The surface that the binder covered was a patchwork of loops, strands and helices, where nonpolar side chains lay beside exposed backbone. It belonged to a thioredoxin-like fold domain-containing protein from a Chloroflexota bacterium.

Target sequence, possibly one domain of the protein: MLLEIYVQDGCFGCERSFELAERAREAFPEMRVEIVDIRSEDGVYRSQVAATPTYILDGEIISLGNPSPSELEAMLAMRAIRETR

Starting minibinder, 63 residues: MSRKEKLEEIKELEKARIQYIQLLEDYLNGKYESDMSDEEMIEYVKDAAEVIKTKKNKLKASL

Here is the predicted structure of the unmutated complex.
């Protein structure tokens, strides 16, 4: 599983996105979590990402803006169950 | 990037545009929650659509 969180400087709520990334890493240590700055010229970002914050799970946009922590964990848990069962 | 790859990217960008609109509609219908207000979500999707339009136009111009 790969969770990508797209951010940029000055974006509404991106500070909370960093907190949610840490929570996701703690809850799902086998999952890869990447924070991607859409303005980084050094970074590669998905062309479909057009605003921040945007949450992409395995290539699919799952949230515009920050979900609640429990909603994020539920979405990730659902995907992890499908992959590991 | 080849002409074929550019055409495929344009198709992927249009699919993403549709996804943003669907996610906005779902949000407004109460299907999921976000830390953005209704007004902020509408502006978010409007801005995303403009970014996608610009990316598509650049690819089309370079075909």
């Amino acid at each position: 599983m790969l969770l990508e969180i797209y951010v940029q400087d000055g974006c509404f709520g991106c500070e909370r996105s960093f907190e949610l990334a840490e929570r996701a890493r703690e809850a799902f240590p086998e999952m890869r979590v990447e924070i991607v700055d859409i303005r980084s010229e050094d970074g590669v970002y998905r062309s479909q990402v057009a605003a921040t914050p945007t949450y992409i799970l395995d290539g699919e946009i799952i949230s515009l803006g920050n979900p609640s922590p429990s909603e994020l964990e539920a979405m990730l848990a659902m995907r992890a169950i499908r992959e590991t069962r | 990037m080849s002409r074929k790859e550019k055409l495929e990217e344009i198709k992927e960008l249009e699919k993403a545009r549709i996804q943003y609109i669907q996610l906005l509609e779902d949000y407004l219908n109460g299907k999921y929650e976000s830390d953005m207000s209704d007004e902020e979500m509408i502006e978010y999707v409007k801005d995303a659509a403009e970014v996608i339009k610009t990316k598509k136009n650049k690819l089309k111009a370079s075909l």

Two binder helices lay across the target's S47 to T54 and I61 to L64, while their connecting loop met target N66. All structures and effects on binding were computed, not measured.

## Trial 1

The replacements were L to K at position 23 and Y to F at position 44. Their predicted effect on binding, relative to the starting design, was to improve it. Binder K23 kept leucine's contacts with target I61 and L64 and added a hydrogen bond to the I62 backbone. Binder F44 still lay against target A51, T52 and L64 but gave up tyrosine's hydrogen bonds, including one to T54, which binder Y20 took over. This variant became the running best.

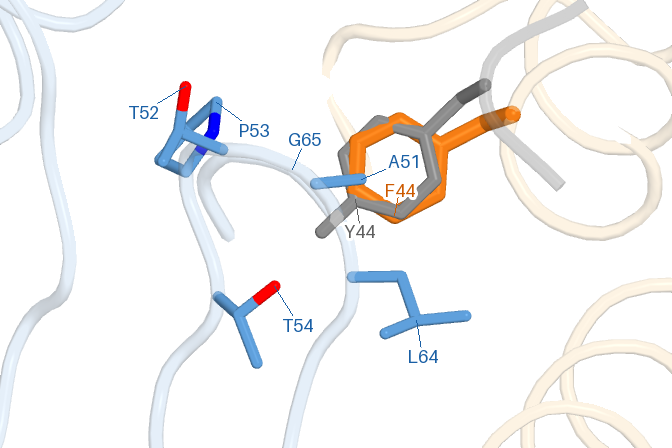
Y to F at position 44 near target A51, T52, T54 and L64, with the old side chain gray, the new orange and target residues blue. In every panel, a dashed line is a polar contact in that particular model; some don't hold up in repeat predictions, and the text doesn't count them.

## Trial 2

With M to L at position 41 and K to Q at position 55, affinity was seemingly lower than the running best's, as modelled. Binder L41 only grazed target L64, where methionine had rested. Binder Q55 lay against target Y45, abandoning lysine's hydrogen bond to the S47 backbone. Both new side chains may have been too short.

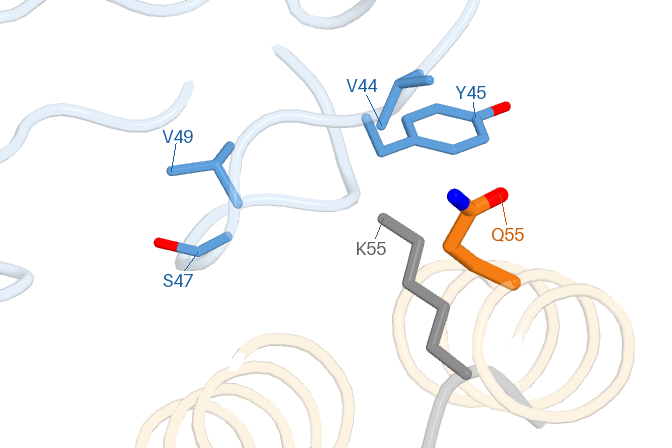
K to Q at position 55, with target Y45, S47 and V49.

## Trial 3

Carrying Q to H at position 19 and Y to R at position 32, the binder was predicted to bind far worse than the running best. Binder Q19 had hydrogen-bonded to the target's I61 backbone, and binder Y32 had covered target S63 and M75. The variant could not be placed reliably, leaving the cause open.

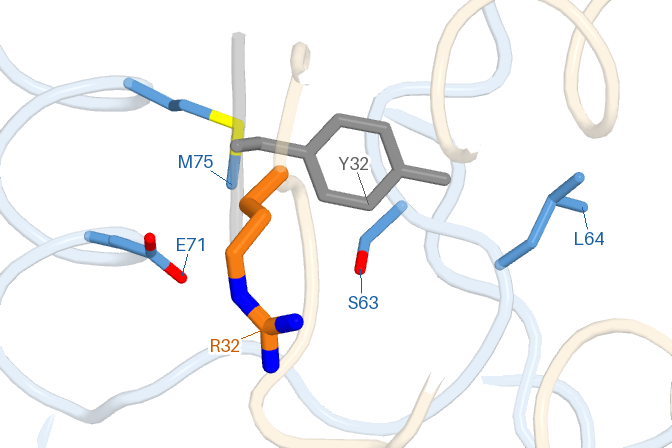
Y to R at position 32, with target S63, L64 and M75.

## Trial 4

What Y to W at position 20 and F to V at position 44 did to predicted binding was reduce it sharply. No dependable complex emerged. Both original binder rings had touched target L64, and Y20 had hydrogen-bonded to target T54 and the A50 backbone. Tryptophan lacks that hydroxyl, and valine probably filled too little space.

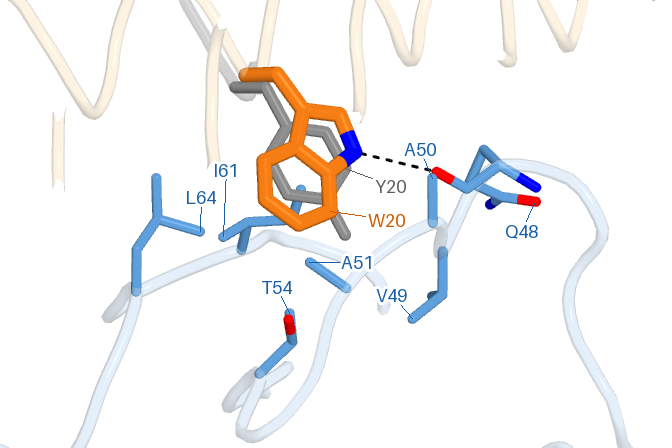
Y to W at position 20, with target A50, T54, I61 and L64.

## Trial 5

After V to A at position 45 and K to R at position 55, computed affinity appeared far higher than the running best's. Binder position 45 only brushed target L64 either way. Binder R55 hydrogen-bonded to the backbone of both target S47 and V49, where lysine had held only S47. Arginine's several donors plausibly suited these carbonyls despite the positive target R46 nearby, although alanine may also have contributed. Both replacements were carried forward.

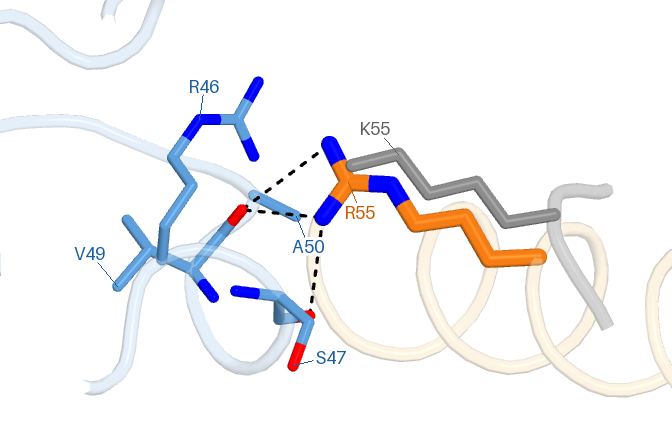
K to R at position 55, with target R46, S47 and V49.

## Trial 6

Bearing Y to H at position 20 and F to Y at position 44, the binder was expected to bind much more weakly than the running best. Binder H20 retained only target I61, losing L64 and both of tyrosine's hydrogen bonds. Binder Y44 bonded to target T54 and the A51 backbone, which apparently did not compensate.

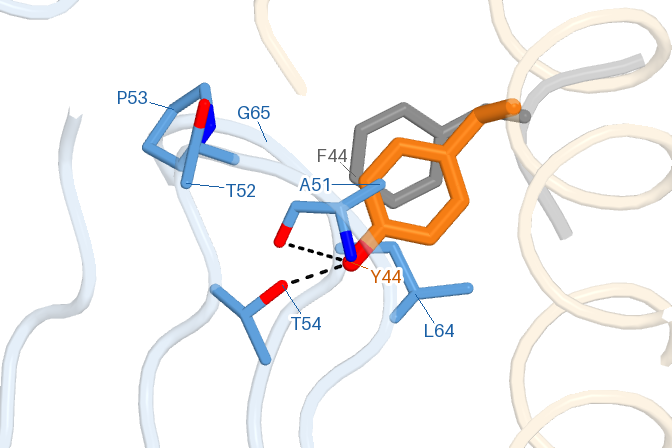
F to Y at position 44, with target A51, T52 and T54.

## Trial 7

The modelled effect of D to Y at position 35 and A to N at position 48 was to reduce binding greatly. The variant's placement was uncertain. Binder D35 had gripped target N66 through backbone and side-chain hydrogen bonds, while binder A48 had sat against target A50. Either site may have lacked room for a larger residue.

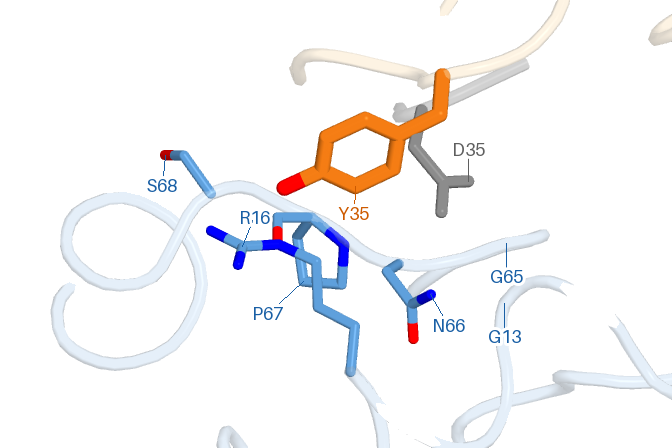
D to Y at position 35, laid onto the earlier design's pose, with target G65, N66 and P67.

## Trial 8

With A to L at position 16 and A to F at position 48, predicted affinity was far below the running best's. No trustworthy arrangement was found. The binder's alanines had touched target Q48 and A50 respectively, so added bulk perhaps held the helices away from the surface.

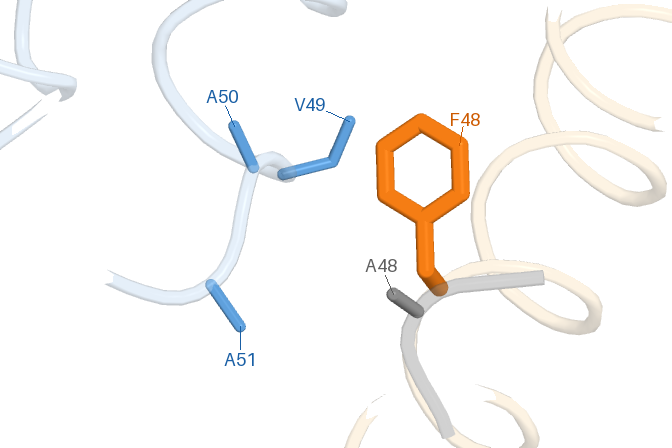
A to F at position 48, with target V49, A50 and A51.

## Trial 9

Carrying F to Y at position 44 and R to K at position 55, the binder was computed to bind far worse than the running best. Binder Y44 gained hydrogen bonds to target T54 and the P53 backbone, but binder K55 scarcely reached target S47 and V49. Losing arginine's backbone bonds was one plausible cost.

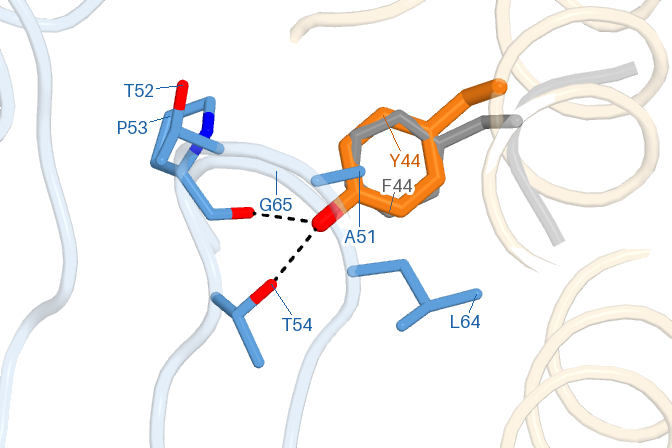
F to Y at position 44, with target T52, P53 and T54.

## Trial 10

What D to E at position 35 and I to L at position 52 did to predicted binding was reduce it. Binder E35 formed a salt bridge with target R16 but lost one hydrogen bond to the N66 backbone. Binder L52 met target A50 as isoleucine had. The shorter aspartate may have fitted the target loop better.

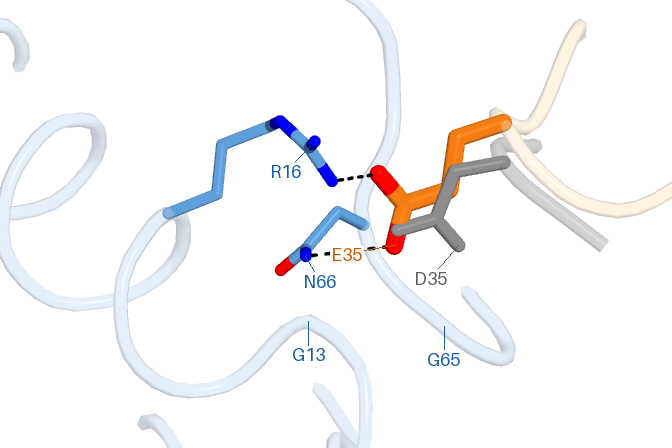
D to E at position 35, with target R16 and N66.

## Trial 11

Following L to I at position 13 and Y to F at position 20, modelled affinity seemed far lower than the running best's. The variant had no reliable placement. Binder L13 had touched target S47. Binder F20 lacked the hydroxyl for bonding to target A50 and T54, a likely loss, though the branched isoleucine could have shared the blame.

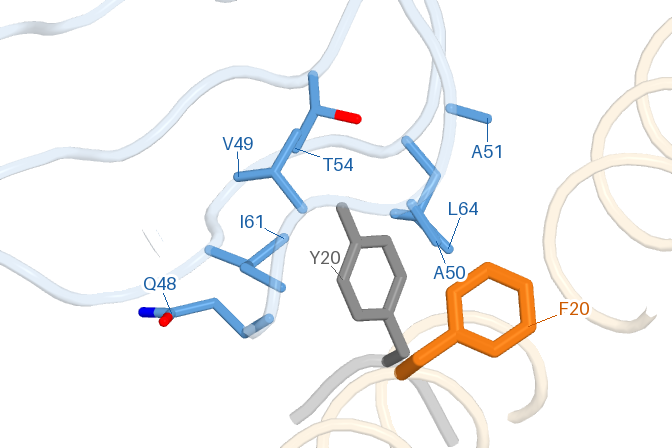
Y to F at position 20, with target A50, T54, I61 and L64.

## Trial 12

Given L to K at position 24 and M to Q at position 36, the binder was predicted to bind much worse than the running best. No credible complex resulted. Binder M36 had leaned on target L64, and binder L24 had skimmed it. Polar groups were perhaps poor neighbours for that leucine.

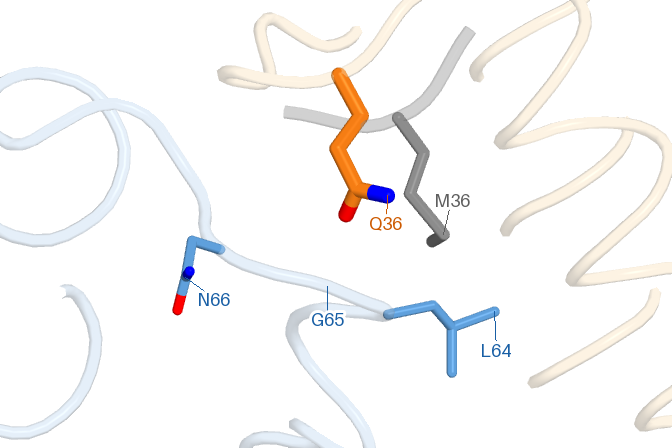
M to Q at position 36, with target L64, G65 and N66.

## Trial 13

The computed effect of L to G at position 24 and E to Q at position 40 was to improve binding. Binder position 24 remained marginal to target L64. Binder Q40 brushed target F12, whereas glutamate had made no lasting contact, and binder I52 gained contact with target Q48. These small shifts did not clearly explain the gain. The variant became the running best.

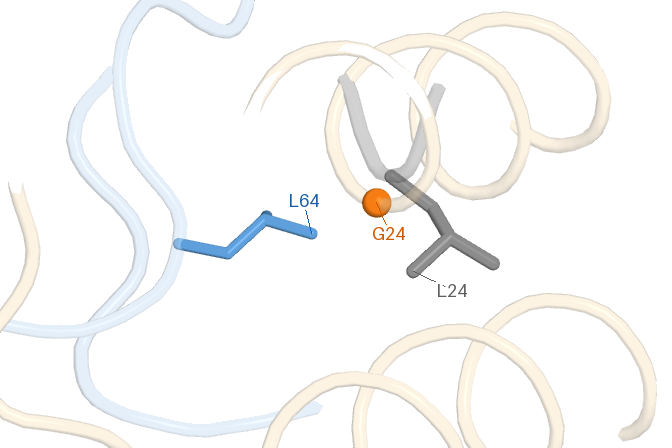
L to G at position 24, with target L64.

## Trial 14

With A to R at position 16 and K to L at position 23, expected affinity was far lower than the running best's. The binder's R16 added hydrogen bonds to target Q48 and G59, and binder L23 kept lysine's contacts. However, binder Y20 lost target V49 and binder Y32 lost target M75, suggesting a subtly displaced interface.

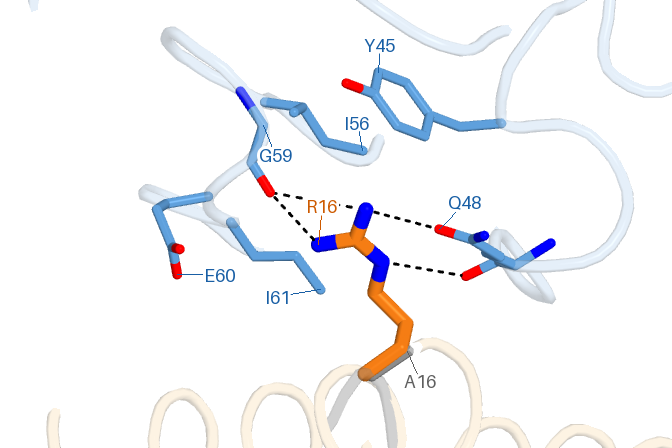
A to R at position 16, with target Q48, G59 and I61.

## Trial 15

Carrying Q to L at position 19 and F to Y at position 44, the binder was modelled as binding far worse than the running best. Binder L19 touched target I61 but could not hydrogen-bond to its backbone as glutamine had. Binder Y44 again bonded to target T54 and nearby backbone, perhaps too little to repay burying its hydroxyl.

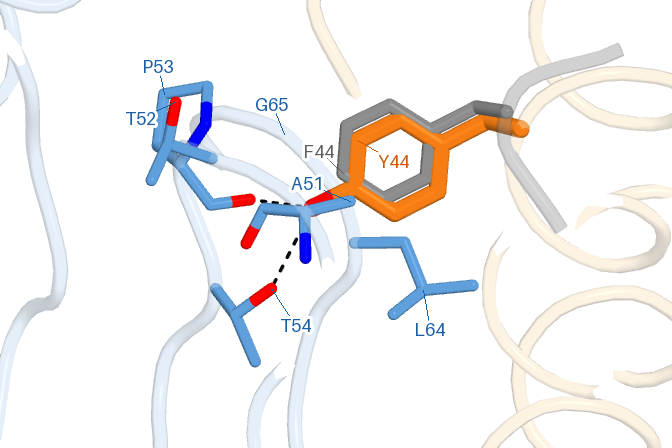
F to Y at position 44, with target A51, P53 and T54.

## Trial 16

What K to A at position 11 and Q to R at position 19 did to predicted binding was reduce it steeply. Binder position 11 had no persistent target contact either way. Binder R19 merely grazed target G59 and I61, so losing glutamine's backbone bond was the likelier cause. A new salt bridge between binder D35 and target R16 brought no rescue.

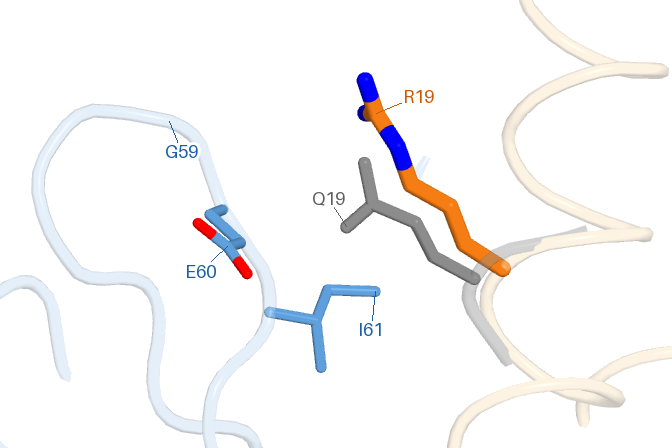
Q to R at position 19, with target G59, E60 and I61.

## Trial 17

After Q to E at position 40 and A to V at position 45, computed affinity appeared far lower than the running best's. Binder E40 lost the faint contact with target F12, and binder V45 brushed target L64 as alanine had. Elsewhere, binder Y20 lost nonpolar contact with target V49 and T54, and binder I52 with target Q48, hinting at an indirect effect on helix placement.

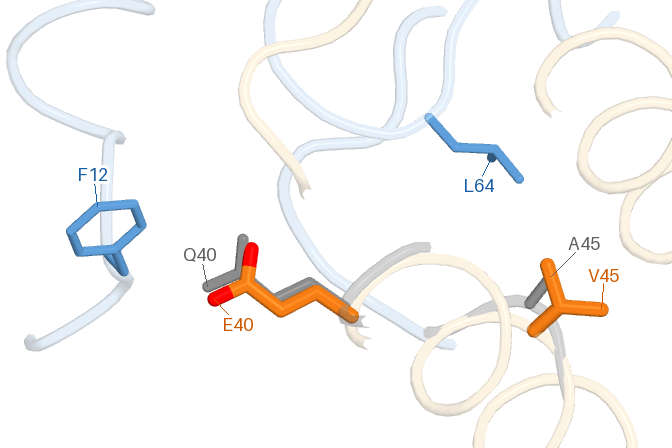
A to V at position 45 and Q to E at position 40, with target F12 and L64.

## Trial 18

Bearing I to M at position 52 and R to M at position 55, the binder was predicted to bind far worse than the running best. Binder M52 kept target Q48 but lost A50. Binder M55 lay against target Y45 and Q48, unable to replace arginine's backbone bonds. Binder Y20 also lost its bond to target T54.

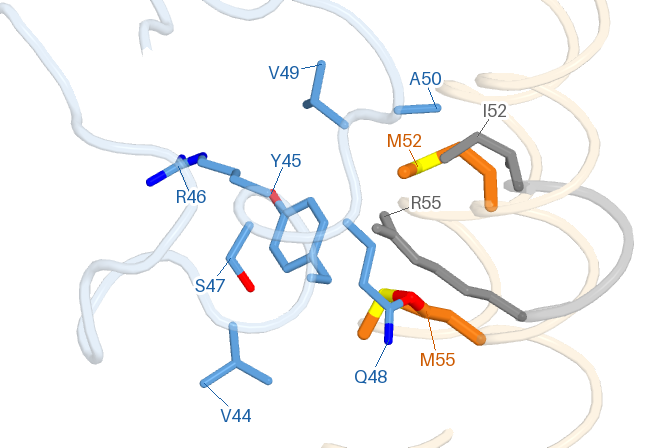
I to M at position 52 and R to M at position 55, with target Y45, S47, Q48, V49 and A50.

## What the target favored

The overall best came from trial 13 and was predicted to bind far better than the starting design. It carried K23, G24, Q40, F44, A45 and R55.

Final sequence: MSRKEKLEEIKELEKARIQYIQKGEDYLNGKYESDMSDEQMIEFAKDAAEVIKTRKNKLKASL

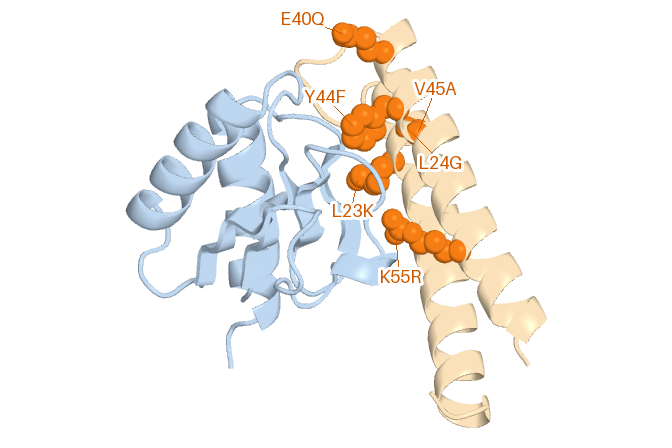
The final complex, with the target pale blue, the binder pale orange and the changed side chains as orange spheres.

Because replacements came in pairs, individual preferences remained inferences. The predictions favored nonpolar cover for target L64 from binder M36, M41 and F44. They also favored polar groups that met exposed target backbone: binder Q19 at target I61, D35 at N66, R55 at S47 and V49, and Y20 at A50, with its hydroxyl also reaching T54. Binder K23 lay along target I61 to L64, Y32 covered target M75, and I52 met target A50.

Small residues were favored at binder positions 16, 24, 45 and 48, and neutral glutamine at 40. The predictions argued against enlarging those small residues, replacing Y20, restoring the hydroxyl at position 44, or trading backbone hydrogen bonds for contacts at the edge of the site.